# Shaping a minibinder for an Imm27 family immunity protein

A tryptophan on a loop offers its broad aromatic face at one side of this site on a bacterial Imm27 family immunity protein. The site also includes a glycine-rich loop, a tyrosine, and acidic side chains on a helix and a strand. The starting design is a helical minibinder of 88 residues.

Target sequence: MEELAPNESMLEGAWDFDGSSMEANDACKRIDWLINNNLIEMSVNGDGWEVLYQDPNDKLYWLLTYPQSHIHGGGPPRLNAISEIEAKGMFNV

Starting binder: QRRRERVEREARRIRRLLDEQAGDADSEAGIIARASFEAVLDLIESGDRSNFESAAALLEIIQEQFPGLVDPRLLHAVQRLIRRARRQ

This is the structural model for those sequences.
Amino acid sequence: MEELAPNESMLEGAWDFDGSSMEANDACKRIDWLINNNLIEMSVNGDGWEVLYQDPNDKLYWLLTYPQSHIHGGGPPRLNAISEIEAKGMFNV
Amino acid sequence: QRRRERVEREARRIRRLLDEQAGDADSEAGIIARASFEAVLDLIESGDRSNFESAAALLEIIQEQFPGLVDPRLLHAVQRLIRRARRQ
């Protein structure tokens, strides 16, 4: 799995239906790798489902959310860059 | 100590989500997957360092055996909890 590139700002997870089952897309798999192997957990907000990470390479902040959490199974994850001002406004960092 | 209190608080949050989902899917696989997550939480809450590695191993088995049934919020939260527990 590749680390975040300088020109990336969003990884949008999606579940694709292949005719018989829902399949996690490549972004889902990459998000899982990044949050477990590369990104630094900074803070957790809300009921535990908004998480702030920081990329150690460039110190940019990344927000993990689940924008379709209303669907069965919790919905796919999303990881997107946010500004330092946004991070401080949403989290205690 | 404060680290254990944080682990217990996070475990309670995860159990709350598991309880909310307990009646959603009636499939046998879904029931087994949720029971397996409960076992992972029990291992983490034991406080024994050897059980933290067992919890991580069991979580990997759950992901392999129940693809598409694992709520990513649960998975990611339990992974974070294991990392926090290991830092004691």

All structures here are computer models, and all effects on binding are predicted from them rather than measured. Each variant is built on the best design so far, called the reference, and compared with it. Substitutions always belong to the binder.

## Helix 4 and its partners

The first variant combines R13A, D24V, R80N and R83H. In the reference, R13 hydrogen-bonds to the backbone of target D47, and D24 rests against target H72. On helix 4, R80 reaches target E41, G48, V51 and Y53, while R83 bonds to target N36. If these substitutions are made, the binder is predicted to bind far worse. No reliable arrangement of the complex emerges, plausibly because three long arginines give way to shorter side chains.

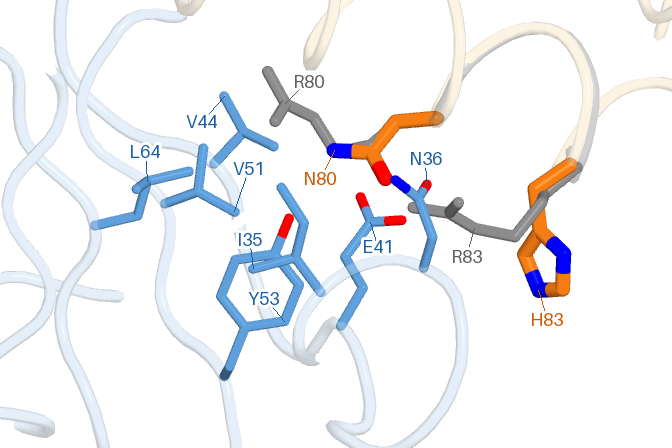
R80N and R83H laid onto the earlier pose near target N36, E41 and Y53, with old side chains gray, new ones orange and target residues blue. Dashes in these pictures mark polar contacts in a single prediction; the text counts only contacts that most of the models share.

D24L, P72V and R83Y again alter the partners of target H72 and N36, along with a helix 4 proline nestled against target W15, Y66 and P77. Due to these changes, the predicted interaction is severely undermined. The model cannot place the binder with confidence, so the responsible substitution is unclear.

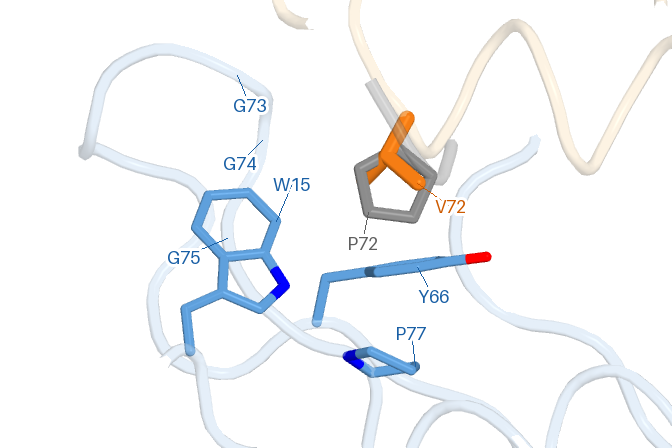
P72V among target W15, Y66, G73 and P77.

L75M, R80E and R84K replace a leucine that grazes target D32 and two arginines beside target E41, with which R84 forms a salt bridge. As a result, predicted affinity decreases. The binder adopts another pose, in which K84 pairs with target D32 and neither M75 nor E80 has a lasting partner. Repulsion between E80 and target E41 may drive the move.

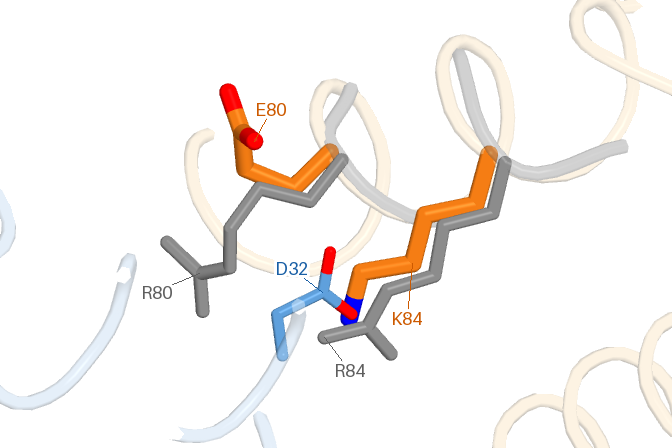
R80E and R84K with target D32, the old binder laid onto the new pose.

D71N, R73E, H76F and R80H alter the middle of the interface as well as R80. D71 lies against target G73, and R73 against target W49, Y66 and S69. H76 hydrogen-bonds to target D32 and Y66 and contacts target I35 and P77. In predicted binding, the set is a large step backward, with no dependable pose. Phenylalanine cannot supply histidine's hydrogen bonds, one of several possible causes.

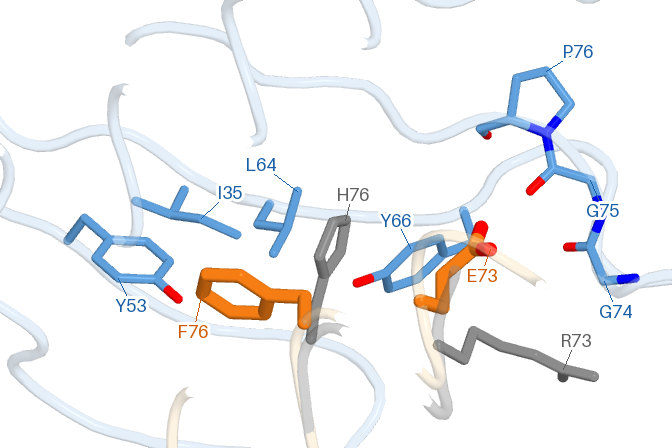
H76F and R73E laid onto the earlier pose near target I35, Y53 and Y66.

L17R, P72V and R84K change a leucine lying against target W49, the proline by target W15 and Y66, and the salt bridge partner of target E41. Predicted affinity is essentially unaltered. R17 keeps the tryptophan contact and bonds to the backbone of target D47, while K84 preserves the bridge. V72 still meets both aromatic rings and adds a backbone bond to target G73. Each replacement apparently does enough of the old job.

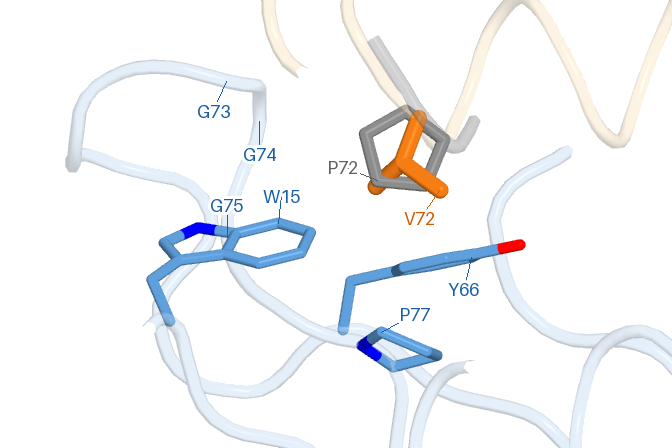
P72V beside target W15, Y66 and G73.

R13L, P72M, R80K and R84P affect the bond to target D47, the proline contact with target W15, and both arginines near target E41. Owing to them, the modelled complex weakens greatly and has no trustworthy pose. Proline at 84 cannot form a salt bridge and may also distort the helix.

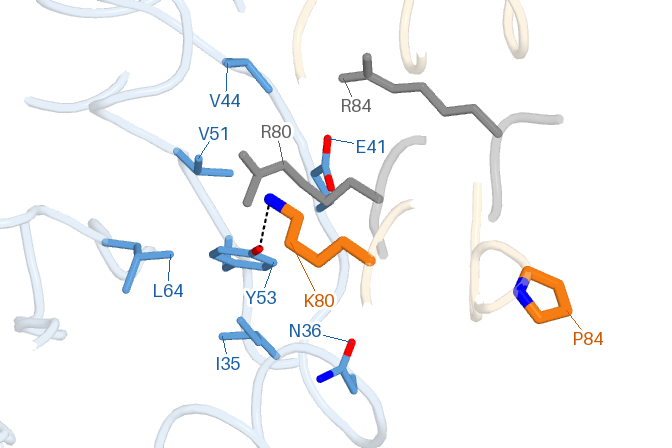
R80K and R84P near target E41, V51 and Y53.

## The tryptophan loop and its surroundings

L17K, G30E, L74Y and R84K alter the residues meeting target W49 and E41, plus G30 and L74, which have no regular partners. If they are made, the binder is expected to bind better, and this variant becomes the reference. Y74 now lies against target W49, K17 only brushes it, and K84 keeps the bridge. E30 grazes target H72, binder D26 gains a hydrogen bond to that histidine, and binder D71 reaches target G74. Aromatic contact from Y74 is a plausible contributor, although its effect is not isolated.

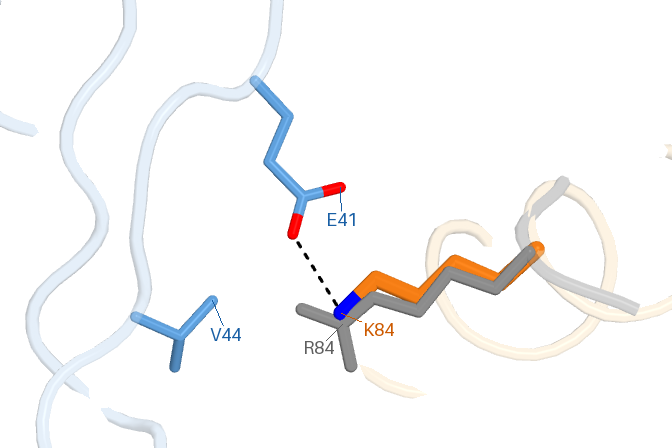
R84K beside target E41 and V44.

R13P, E30K and V70L follow. R13 now bonds to the backbone of target D47 and contacts target W49, while E30 and V70 skim target H72 and G73, respectively. Due to the three changes, the computed interaction is badly undermined. P13 and L70 make no lasting contact, and K30 remains marginal. Proline within helix 1 may disrupt the helix itself.

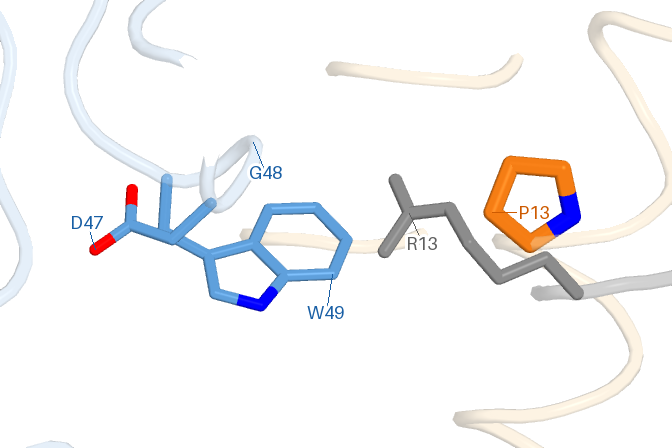
R13P near target D47, G48 and W49.

Q21Y, V70A and R73K change two residues that lightly touch the target's glycine-rich loop, and the arginine against target W49, Y66 and S69. As a result, affinity is predicted to fall. K73 keeps all three partners, Y21 stays marginal and A70 loses touch. Binder R13 and D26 lose their hydrogen bonds, so the cost may be indirect.

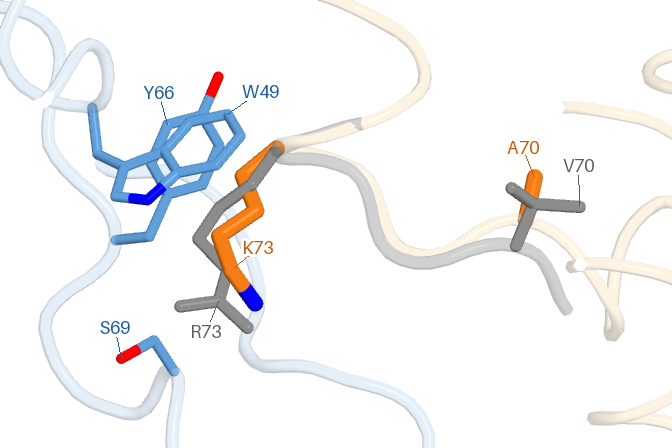
R73K and V70A near target W49, Y66 and S69.

R13V, H76V, A77L and R83N replace the residues bonded to target D47, D32, Y66 and N36, and enlarge an alanine at the edge of target W49. For predicted binding, this is a major setback, and no convincing pose is found. The loss of several polar anchors together is a likely reason.

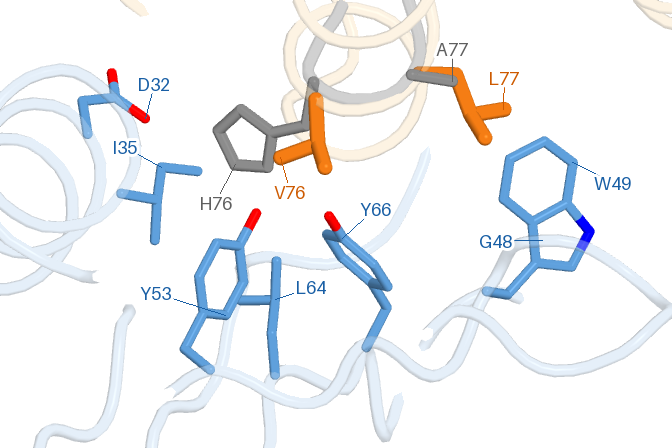
H76V and A77L laid onto the earlier pose near target D32, W49 and Y66.

## Along the glycine-rich loop

R13Y, D71T and K84M alter the contacts with target D47 and W49, the aspartate lying along target G73 and G74, and the bridge to target E41. Predicted affinity is heavily compromised, and the binder's placement is uncertain. Methionine cannot pair with a carboxylate, and branched threonine may disturb the backbone bond between position 71 and target G73.

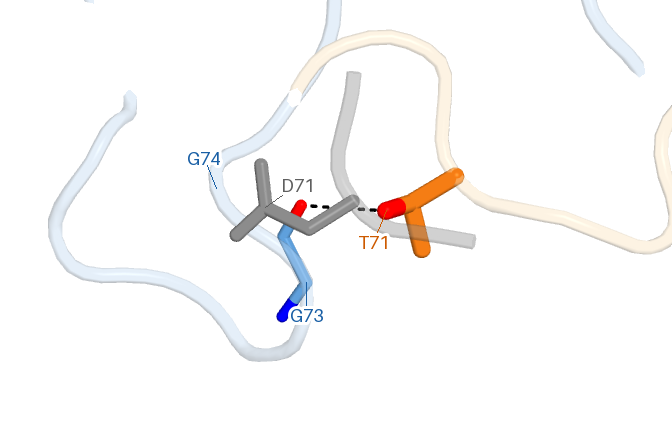
D71T beside target G73 and G74.

D26L, R73F and H76Y replace the hydrogen bond partner of target H72 and two central residues that meet target Y66. Owing to these changes, the predicted complex is much weaker. The binder shifts, bringing F73 and Y76 against target W15 and M22 and leaving L26 without a partner. The new rings probably fit the original pose poorly, and their new contacts do not appear to compensate.

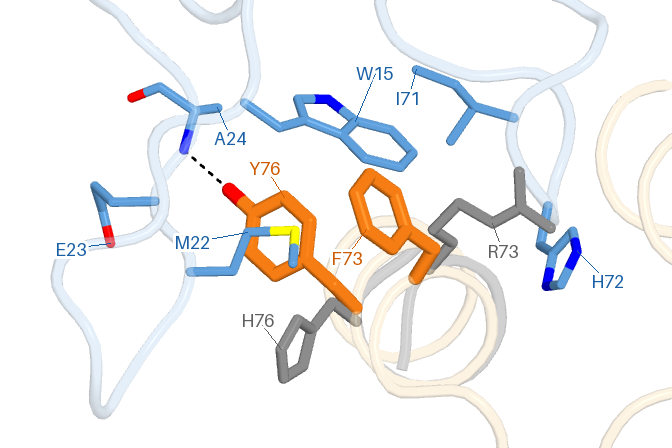
H76Y and R73F near target W15, M22, A24 and H72, the old binder laid onto the new pose.

G23T, D71Q, P72W and R80T change a glycine with no regular contact, the pair beside target G73 and W15, and the arginine reaching target E41 and V51. With these in place, the binder is expected to bind far worse, and no pose is secure. Tryptophan may be too large for the space that proline fills.

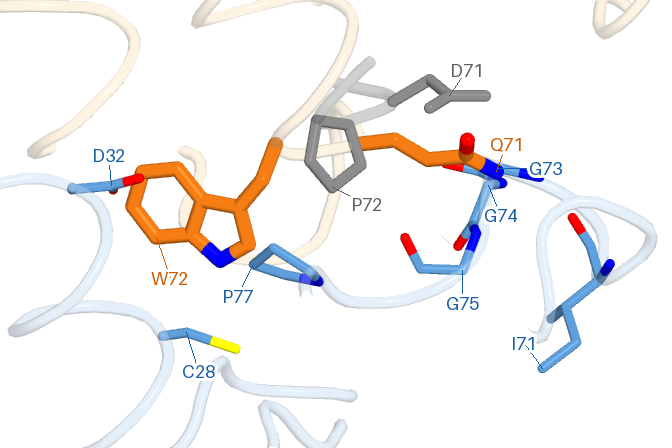
P72W and D71Q laid onto the earlier pose near target G73, G74, G75 and P77.

D26G, D71F, R73K and K84Y alter the partners of target H72, G73, W49 and E41, respectively. Due to this set, the modelled interaction suffers greatly. G26 and Y84 lose their partners, F71 touches target H72 and G73 without the backbone bond, and K73 trades target S69 for G74. Binder P72 and H76 no longer lie snugly against target Y66, suggesting that the center has loosened.

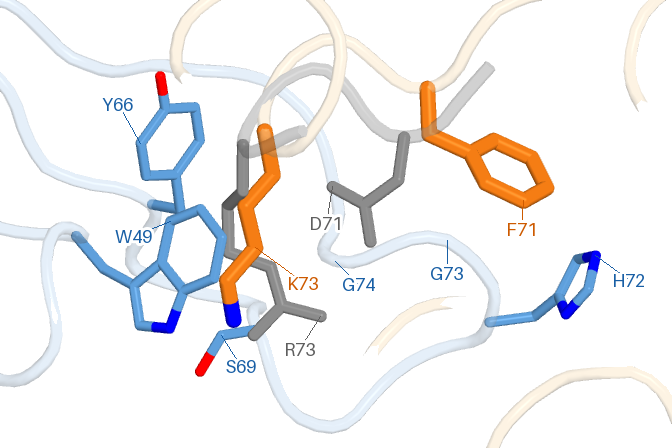
R73K and D71F near target W49, Y66, H72 and G73.

## The rim of the interface

R13Y, E30R and P67L replace the arginine at target D47 and W49, and two residues that skim target H72 and M22, respectively. As a result, predicted affinity increases, and the variant becomes the reference. Y13 and R30 touch the target only lightly, but L67 settles against target A24 and K29. Binder Q21, P72 and Q79 gain contacts with target G73, G75 and D32, respectively. The leucine may help by covering nonpolar surface, and the backbone bond from R13 appears dispensable.

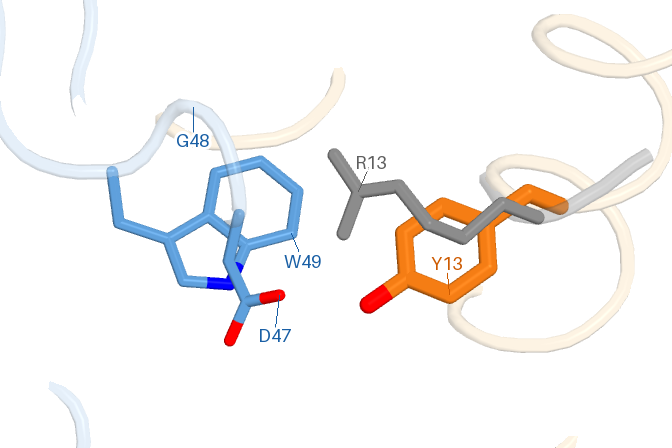
R13Y near target D47, G48 and W49.

Y13L, D26R, L67Q and Q79S change the marginal tyrosine, the partner of target H72, the leucine at target A24 and K29, and a glutamine bonded to target D32 and N36. In predicted binding, the variant falls far behind the reference. L13 and R26 have no lasting contacts, and S79 retains only the bond to target N36. Q67 stays by target A24 and bonds to target D32, while binder Q63 loses its own bond there. The polar network seems poorer overall.

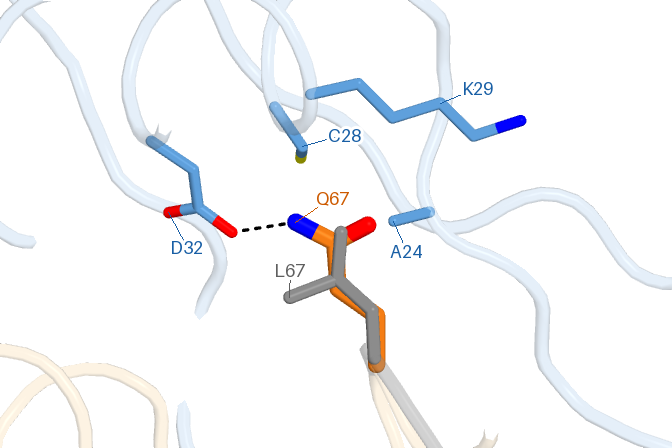
L67Q among target A24, C28, K29 and D32.

L69Q, V70A and A77M alter residues that just reach target M22, G73 and W49, respectively. Computed affinity is sharply compromised. M77 lies against the tryptophan, while Q69 and A70 remain marginal. However, binder L67 slides from target K29 toward W15, M22 and E23, and binder Q21 and D26 lose their contacts. The substitutions may reshape the binder loop that carries L67.

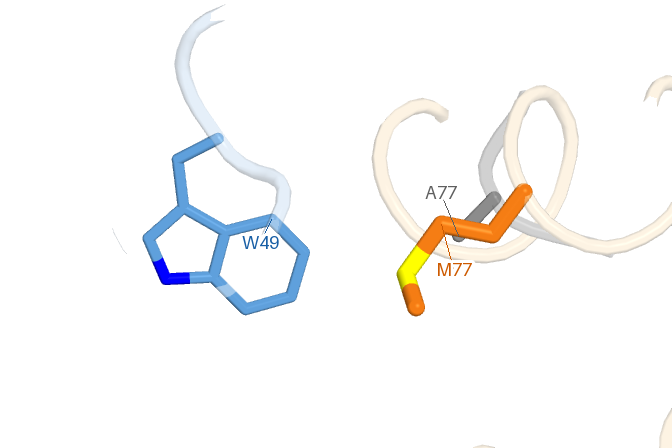
A77M beside target W49.

D26E, S50D, P72V and L75I change the partner of target H72, a serine with no regular contact, the proline against target W15, Y66, G75 and P77, and the leucine grazing target D32. Owing to them, the complex is predicted to weaken markedly. E26, D50 and I75 have no stable partners, V72 keeps only the two aromatics, and binder L67 slides again. Because P72V was tolerated in another combination, the lost bond at 26 or the slippage may matter more.

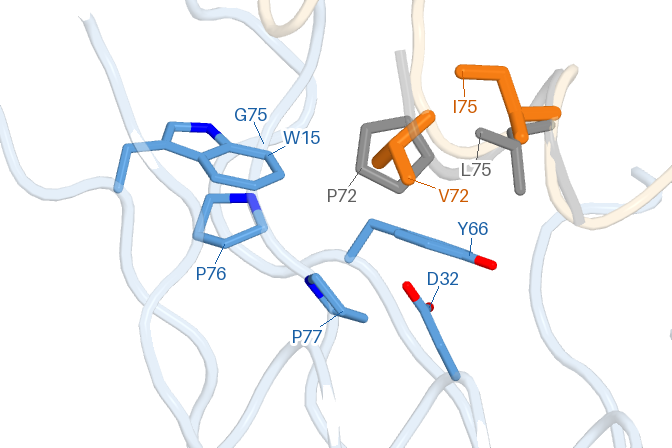
P72V and L75I near target W15, D32, Y66 and P77.

Y13K, S36L and R83K replace the tyrosine brushing target D47 and W49, a helix 2 serine without a partner, and the arginine bonded to target N36. If they are made, the binder is predicted to bind better, making this the reference. K83 bonds to the backbone of target N36 and binder K17 settles against target W49, while K13 and L36 make no sustained contact. These small changes do not clearly explain the gain.

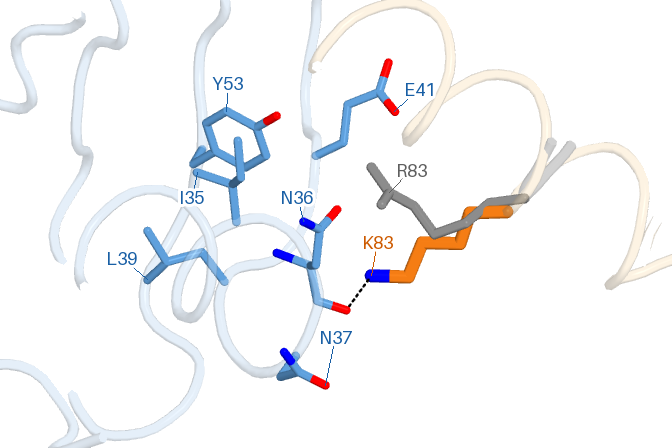
R83K near target I35, N36, N37 and E41.

## What the target favors

That last reference is the best design overall, with a confidently modelled interface and predicted binding far better than at the start. It carries R13K, L17K, G30R, S36L, P67L, L74Y, R83K and R84K.

Final binder: QRRRERVEREARKIRRKLDEQAGDADSEARIIARALFEAVLDLIESGDRSNFESAAALLEIIQEQFLGLVDPRYLHAVQRLIKKARRQ

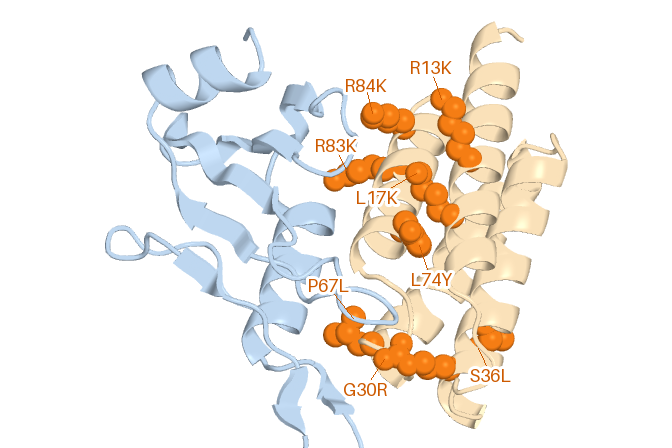
The whole final complex, with the target pale blue, the binder pale orange and side chains that differ from the start as orange spheres.

Because substitutions always come in groups, each positional preference is an inference. The predictions favor an interface centered on binder helix 4: compact P72 against target W15 and Y66, long cationic R73 across target W49 and Y66, and H76 hydrogen-bonding to target D32 and Y66. Further along, they favor Q79 and a long hydrogen bond donor at 83 for target N36, arginine at 80 over target E41 and V51, and a positive charge at 84 for target E41.

Around this center, the favored binder places aromatic Y74 and the long chain of K17 against target W49, and nonpolar L67 against target A24, C28 and K29. Binder D26 bonds to target H72, D71 and Q21 line the glycine-rich loop, and Q63 bonds to target D32. Position 13 needs no firm contact.

The predictions disfavor proline at 13 or 84, bulky replacements at 71 to 73, and changes to the binder loop at 69 and 70. Every variant that replaces D71, R73, H76 or R80 is predicted to bind worse, as is every variant that loses the D26 hydrogen bond once it has formed.